# Nanobody substitutions against a Budvicia aquatica isomerase

Target, 5-carboxymethyl-2-hydroxymuconate isomerase: MPHIHISFTPNLPAQDNLETFALNLHHAISPVVASGVENFKSYILPLNRIVFGSNDKEKALLRIDIRMYAGRSDEVKQQVAEIIINEAKKLFTDASCTTPTEISVEVRDIEKENSHSALIND

Starting nanobody: QVQLVETGGGLVQAGGSLRLSCATSGFTISDSDMGWYRQAPGKERELVASISSDGYTYYADSVKGRFTISRDNAKNTISLEMNSLKPDDTAVYYCNIIDFKGGGSDNWGQGTQVTVSS

Here is the predicted structure of the unmutated complex.
């Protein structure tokens, strides 16, 4: 049950492509972590206001947090982070994308016994 | 309501093989990610192998190349083929749901004991 939070600043270039980016992550990560694509959920979260360090107003941020059930090795988690970074870089390959942008990724575990869900009208 | 019954454990010499089976009821496994866990005395339960609903597999480094997980959706079962067994593989083995329609299960079966003698 991977959950992916995609947080971004209002000045992020190519933000219209974030839904496609999320779908690409689902397909690329699914075989690595052995989680069915239908179990992935991505949340695209526009940030209204942010403050960077000493208040750098020209920089954009793309932050990706992924949480999945514990049990994968550190090497698999590192591979997941590399996939996310590489897919995110593709968003900014157009020559018109000139805004300095930070891509930040974190991979975390969910403890199975702490996660609960229900289906309505199934 | 969800039930998991592990079978196929036993005593085997190092280098031997066993095949574990997991009979499930109370849900249909075809849409689920399933896994085998093990717990040795005094240790935490650890994920050994998993298989996604789409058939992708993951193996812990300690068993990669020696163990094979499989699923039979028609029989509502998963299996673990265990080859080249080592004394360090000695544990109680459990199957469980990893993910099913966004939820898991914290119901555990009795498990099946695997003991590997040197």
């Amino acid at each position: 049950m991977p959950h992916i939070h995609i947080s971004f600043t209002p000045n992020l270039p190519a933000q219209d492509n974030l839904e496609t980016f999320a779908l690409n992550l689902h397909h690329a990560i699914s075989p690595v972590v052995a989680s069915g694509v239908e179990n992935f959920k991505s949340y695209i979260l526009p940030l209204n206001r942010i403050v960077f360090g000493s208040n750098d107003k020209e920089k954009a941020l793309l932050r990706i947090d992924i949480r999945m059930y514990a049990g994968r090795s550190d090497e698999v988690k590192q591979q997941v982070a590399e996939i996310i970074i590489n897919e995110a870089k593709k968003l900014f390959t157009d020559a018109s994308c000139t805004t300095p942008t930070e891509i930040s990724v974190e991979v975390r575990d969910i403890e199975k016994e702490n996660s609960h869900s229900a289906l309505i009208n199934d | 309501q969800v039930q998991l019954v592990e079978t196929g454990g036993g005593l085997v010499q190092a280098g031997g093989s066993l095949r574990l089976s997991c009979a499930t009821s109370g849900f249909t496994i075809s849409d689920s990610d399933m896994g085998w866990y093990r717990q040795a005395p005094g240790k935490e339960r650890e994920l050994v192998a998993s298989i996604s609903s789409d058939g992708y597999t993951y193996y812990a480094d300690s068993v990669k190349g020696r163990f094979t997980i499989s699923r039979d959706n028609a029989k509502n079962t998963i299996s673990l083929e265990m080859n080249s067994l080592k004394p360090d593989d000695t544990a109680v083995y459990y199957c469980n749901i990893i993910d099913f329609k966004g939820g898991g299960s914290d119901n555990w079966g009795q498990g099946t004991q695997v003991t590997v003698s040197s």

The site includes target M1, the stretch from S30 to N39, the segment from Y69 to V76, and K112 with the loop that follows it. All structures and binding changes are computational predictions, unconfirmed by measurement. Numbering is sequential along each chain and follows no antibody scheme.

## Variant 1: D33T, N96I, D99Y, G103L

In the starting binder, D33 in CDR1 hydrogen-bonds to target S35, N39 and the G36 backbone. In CDR3, D99 bonds to the target's M1 backbone and rests against M1, N39 and Y69, while N96 and G103 graze target K112 and S117, respectively.

The predicted verdict is strongly destabilizing for binding. No reliable pose emerges. Losing the aspartates' hydrogen bonds is a plausible cause.

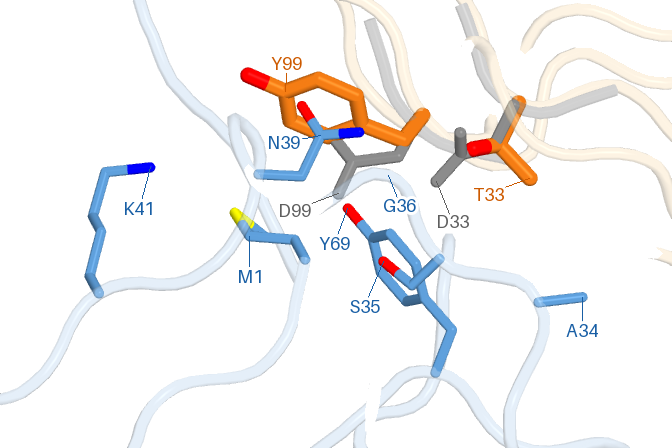
D99Y and D33T near target M1, S35, N39 and Y69, with old side chains gray, new ones orange and target residues blue. Dashes in these pictures mark polar contacts in a single prediction; the description keeps to bonds found in a majority of the models.

## Variant 2: S53G, Y58F, N96G, G103W

Binder Y58 in CDR2 hydrogen-bonds to the target backbone at G71 and S73 and lies against R72 and V76. Binder S53, N96 and G103 only brush target G36, K112 and S117.

Predicted binding strength persists at about the starting level, and the starting design stays. The binder adopts another pose, with no lasting contact at any substituted position. Phenylalanine lacks tyrosine's hydroxyl, which may encourage the move, but the contacts do not explain the even result.

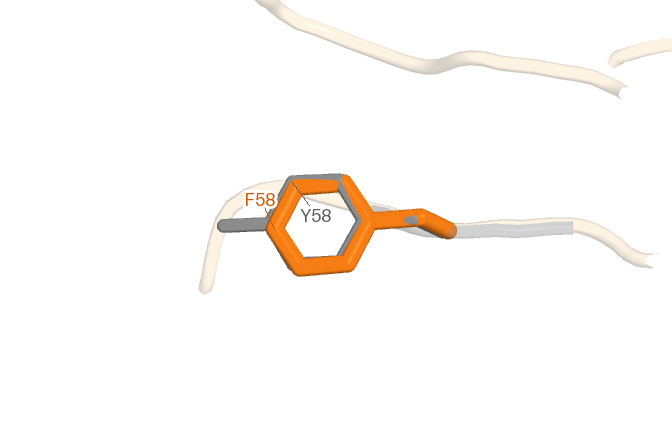
Y58F, with the old binder laid onto the new pose and no target residue close enough to draw.

## Variant 3: S50I, S52D, G102S

In CDR2, S52 sits against target A34 and S35, and S50 skims target A34. Binder G102 lightly meets target M1, N39, K41 and S117.

The computed binding call is a large loss. The pose is uncertain, but aspartate at binder position 52 may bury a charge against a loop that offers no countercharge.

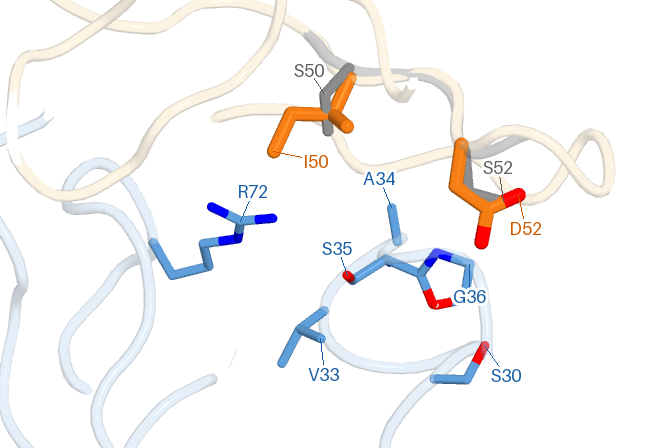
S52D and S50I beside target A34, S35 and R72.

## Variant 4: S50N, I97S, S105T

Binder S50 just reaches target A34. In CDR3, I97 and S105 hydrogen-bond through their backbones to target K112.

The modelled grip is tighter than before. Binder N50 now bonds to the target's A34 backbone, probably because its amide reaches farther than a serine hydroxyl. Binder S97 and T105 hold no steady contact, and target K112 bonds to binder N96 instead. The credit cannot be divided, and all three substitutions carry forward as the best design so far.

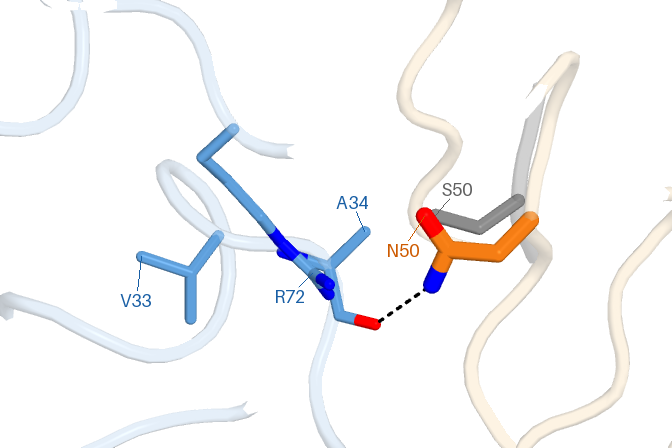
S50N beside target V33, A34 and R72.

## Variant 5: D31L, D33N, Y58P, G103T

Binder D33 bonds to target S35, G36 and N39, and binder Y58 to target G71 and S73. Binder D31 has no regular partner, and G103 brushes target S117 and A118.

Predicted binding is greatly diminished by this set, with no dependable pose. Asparagine turns one of aspartate's hydrogen-bond acceptors into a donor, while proline removes the aromatic ring and may distort the binder's strand.

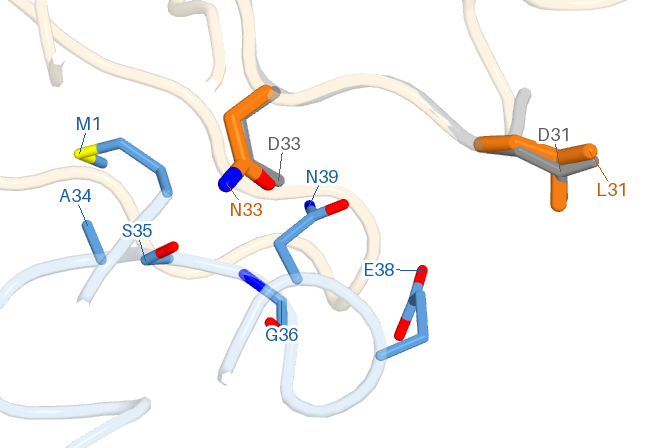
D33N and D31L with target S35, G36, E38 and N39.

## Variant 6: S53R, D54L, F100M, G103L

These binder positions are peripheral. S53 grazes target G36, D54 grazes target S30, G36 and V37, and G103 grazes target S117 and A118. Binder F100 has no persistent contact.

The computed verdict is strongly destabilizing for binding, and the binder cannot be placed reliably. The faint original contacts do not explain this, though added bulk in CDR2 might crowd the target loop.

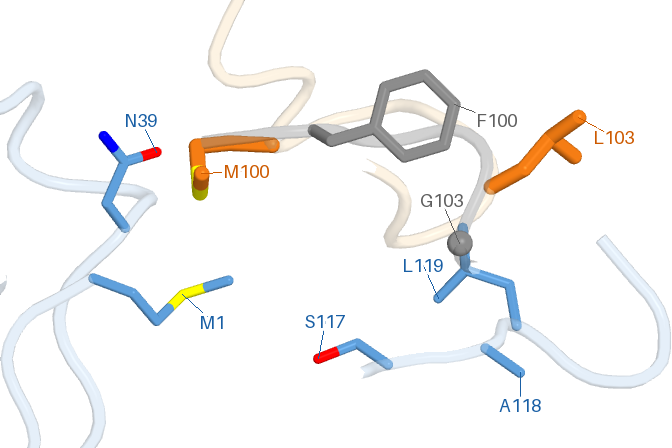
G103L and F100M with target M1, N39, S117 and A118.

## Variant 7: S52V, G103D, T105N

Binder S52 nestles against target A34 and S35. Binder G103 skims target S117 and A118, and binder T105 has no steady partner.

Expected binding strength shrinks sharply, and no trustworthy pose results. Branched valine may fit poorly in the space serine occupies, although the new CDR3 charge could also contribute.

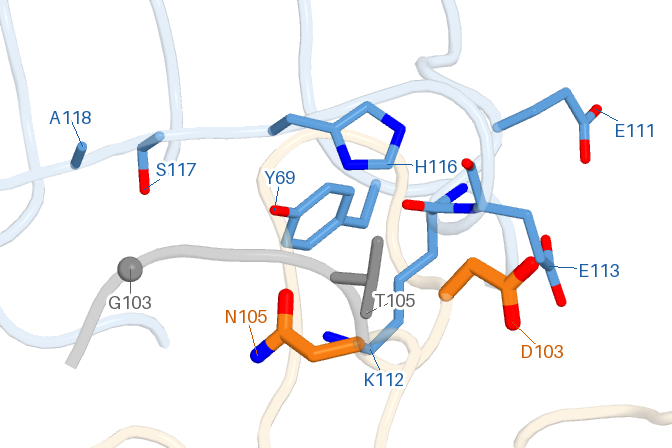
G103D and T105N near target K112, H116, S117 and A118.

## Variant 8: S52R, S97Q, D106R

Binder S52 contacts target A34 and S35, and binder D106 forms a salt bridge with target K112. Binder S97 makes no lasting contact.

The predicted call is a large loss, with the pose unresolved. Arginine is probably too large for position 52, and at 106 it puts a like charge where the target lysine had an acidic partner.

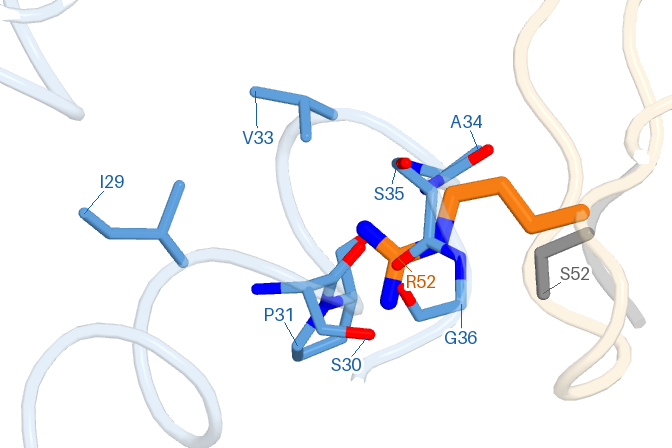
S52R beside target P31, V33, A34 and S35.

## Variant 9: D33P, Y56E, Y58F, D99E

Binder D33 bonds to target S35, G36 and N39, and binder Y58 to target G71 and S73. Binder Y56 covers target P31 and A34, while binder D99 lies against target M1 and N39.

The modelled grip is far looser than before. New contacts cannot be assigned. Proline and phenylalanine both remove hydrogen-bonding groups, and glutamate seems a poor replacement for a ring on a nonpolar patch.

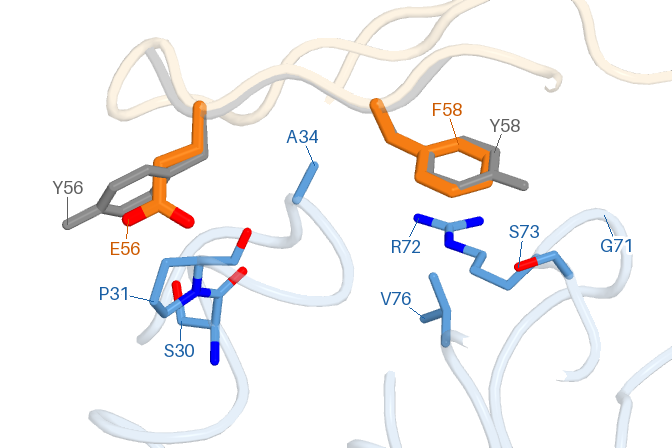
Y58F and Y56E with target P31, A34, G71, R72 and S73.

## Variant 10: D33V, I98E, D99S, D106E

Binder D33 holds target S35, G36 and N39. In CDR3, I98 leans on target Y69, D99 meets target M1 and N39, and D106 pairs with target K112.

Computed binding is greatly diminished, and no pose is convincing. Valine cannot reproduce aspartate's side-chain hydrogen bonds, and a charge at 98 may be costly to bury against the target tyrosine.

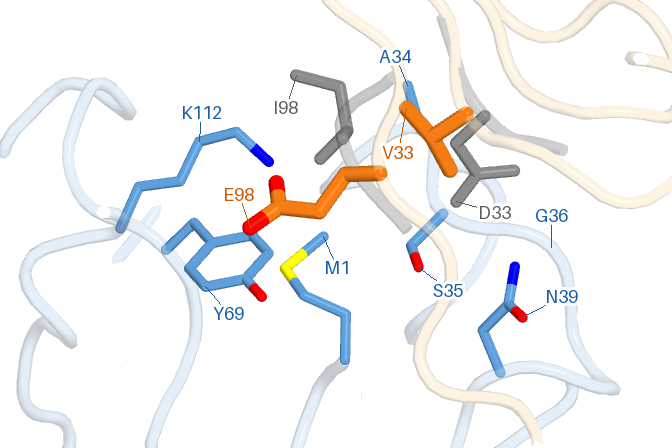
D33V and I98E near target S35, N39, Y69 and K112.

## Variant 11: N96L, K101P, D106E

Target K112 has a hydrogen bond with binder N96 and a salt bridge with binder D106. Binder K101 only brushes target L119.

The predicted verdict is destabilizing for binding. In an altered pose, the binder's P101 backbone bonds to target N39, while binder L96 and E106 have no steady contacts. Leucine's lack of an amide and proline's constraint on CDR3 may together release the target lysine.

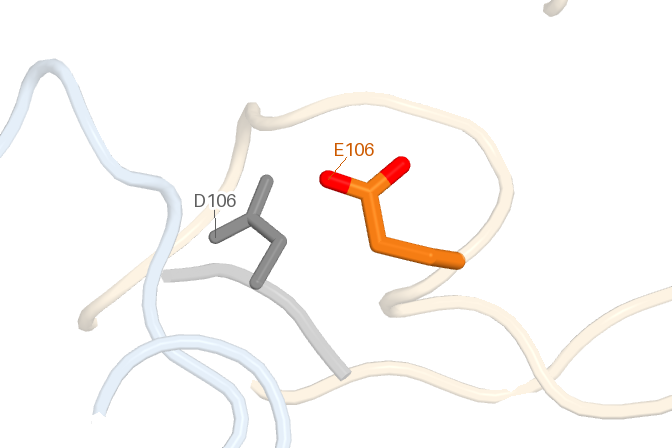
D106E, with the old binder laid onto the new pose and no target residue near enough to show.

## Variant 12: S52L, T57F, D99W, F100Y

Binder S52 rests on target A34 and S35, and binder T57 grazes that same alanine. Binder D99 meets target M1 and N39, while binder F100 lacks a regular partner.

Predicted binding strength shrinks greatly, leaving no reliable pose. Every replacement is larger, so crowding is plausible, particularly at the already packed positions 52 and 99.

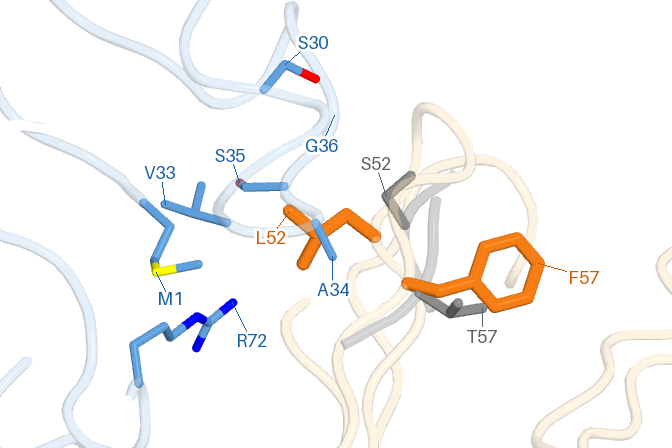
S52L and T57F beside target V33, A34, S35 and R72.

## Variant 13: N50V, I98Q, G103W, G104S

Binder N50 bonds to the target's A34 backbone, and binder I98 lies against target Y69. Both glycines skim target S117, with binder G103 also reaching target A118.

The computed binding call is a large gain. Binder V50 makes a nonpolar contact with target A34. Binder Q98 stays against target Y69 and adds a hydrogen bond to target R72. Binder W103 only grazes target S117, and binder S104 has no steady contact. Target K112 loses its salt bridge to binder D106, and its hydrogen bond to binder N96 gives way to packing.

Valine suits the alanine methyl, and glutamine can lie along a ring while accepting a bond from arginine. These are the likeliest contributors, though neither is isolated. All four substitutions carry forward into the best design so far.

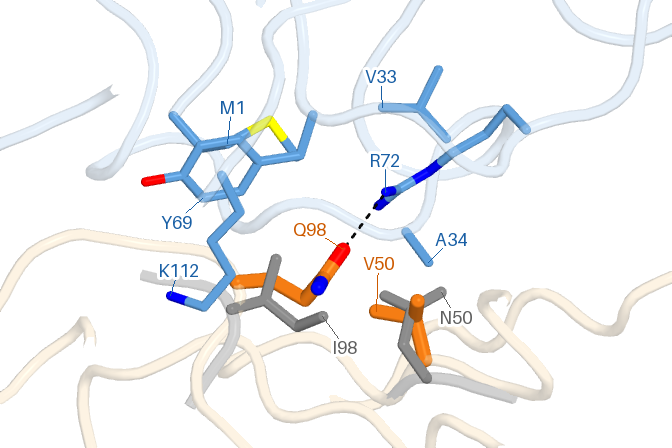
I98Q and N50V with target A34, Y69 and R72.

## Variant 14: D33V, D54G, F100Y, T105Y

In the best design so far, D33 retains its bonds to target S35, G36 and N39, and D54 sits near the like-charged target E38. Binder F100 now rests on target H116 and S117, and binder T105 brushes target K112.

The expected grip is far looser than before, with no dependable pose. Any relief of charge repulsion at 54 is apparently outweighed, perhaps by the loss of binder D33.

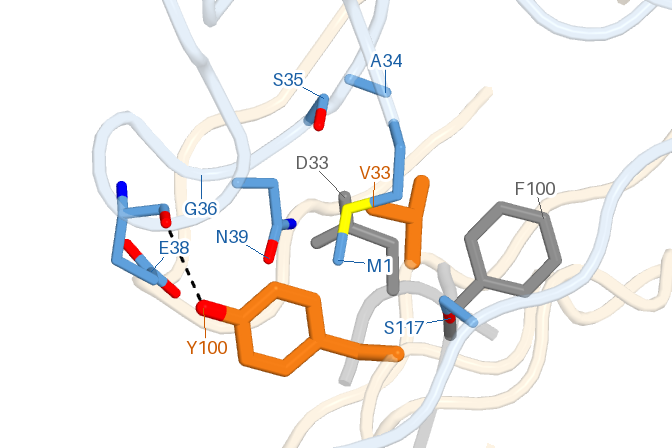
F100Y and D33V with target S35, G36, N39 and S117.

## Variant 15: D33S, Y56F, D99L, D106E

Binder D33 bonds to target S35, G36 and N39, and binder Y56 covers target P31 and A34. Binder D99 touches target M1, while binder D106 just reaches target K112.

Predicted binding is greatly diminished, and the placement is uncertain. Y56F keeps the ring and D106E the charge, so suspicion falls mainly on D33S and D99L.

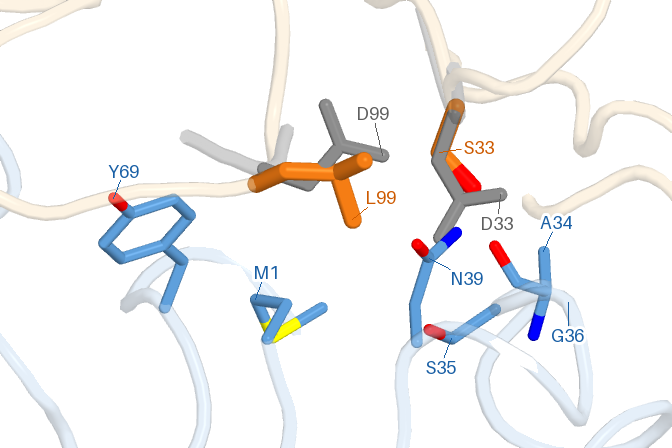
D33S and D99L near target M1, S35, N39 and Y69.

## Variant 16: D33T, Y56V, F100M

Binder D33 engages target S35, G36 and N39. The binder's Y56 ring lies on target P31 and A34, and its F100 ring on target H116 and S117.

The modelled verdict is strongly destabilizing for binding. Binder T33 keeps the bond to the target's G36 backbone but loses those to S35 and N39. Binder V56 still meets target P31 and A34, binder M100 meets target M1 and S117, and binder S52 slips off target A34. Threonine probably cannot replace the carboxylate, though losing the rings may also matter.

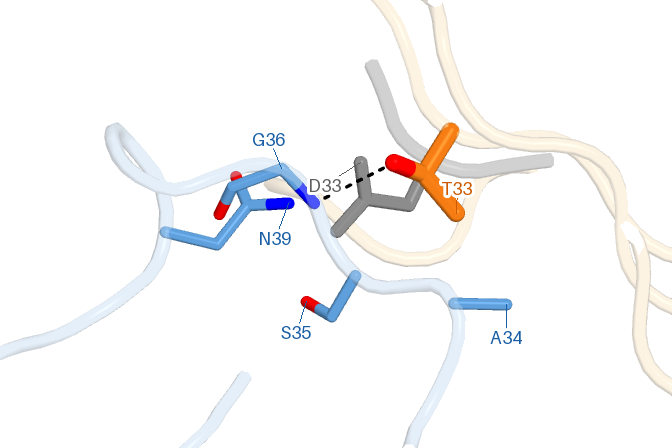
D33T beside target A34, S35, G36 and N39.

## Variant 17: D33S, S97I, Q98I

Binder D33 bonds to target S35, G36 and N39, and the binder's S97 backbone to target K112. Binder Q98 lies on target Y69 and bonds to target R72.

Computed binding strength shrinks sharply. Binder S33 only brushes the aspartate's former partners. Binder I97 keeps the backbone bond, while I98 retains target Y69 but loses the bond to target R72. New hydrogen bonds join binder D99 to the target's M1 backbone and the binder's G102 backbone to target S117. They apparently cannot offset the polar contacts lost at 33 and 98.

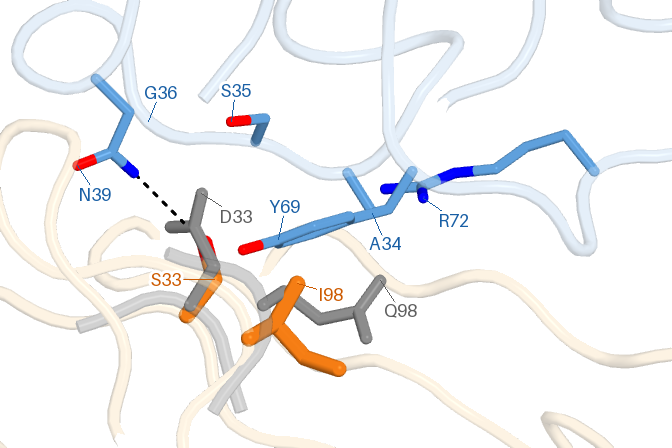
D33S and Q98I with target S35, N39, Y69 and R72.

## The final design

Variant 13 is the best overall, with a confidently modelled interface and predicted binding far better than the start. Relative to the starting nanobody, it carries S50V, I97S, I98Q, G103W, G104S and S105T.

Final sequence: QVQLVETGGGLVQAGGSLRLSCATSGFTISDSDMGWYRQAPGKERELVAVISSDGYTYYADSVKGRFTISRDNAKNTISLEMNSLKPDDTAVYYCNSQDFKGWSTDNWGQGTQVTVSS

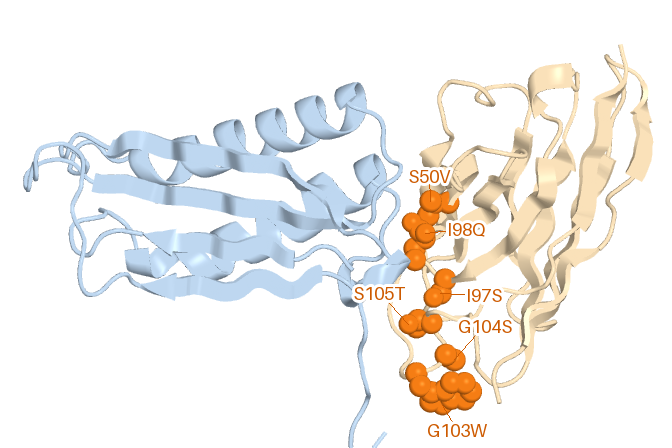
The final complex, with the target pale blue, the binder pale orange and side chains that differ from the start as orange spheres.

## What this target wants from a binder

The predictions favor aspartate at binder position 33, facing target S35, G36 and N39, and a small serine at 52, against target A34 and S35. Every variant replacing either shows a large predicted loss, although substitutions always come in groups and individual roles remain inferences.

Around these, the favored binder has valine at 50 on target A34, tyrosine at 56 over target P31 and A34, and tyrosine at 58 bonding to the target's G71 and S73 backbone. In CDR3, it has glutamine at 98 to engage target Y69 and R72, aspartate at 99 against target M1, and phenylalanine at 100 on target H116 and S117. Position 97 reaches target K112 through its backbone with either serine or isoleucine. A salt bridge to that lysine appears dispensable, and position 103 can accommodate tryptophan.

The predictions argue against neutral replacements at binder position 33, bulk or charge at 52, and sets of substitutions that strip hydrogen-bonding groups from the center of the interface.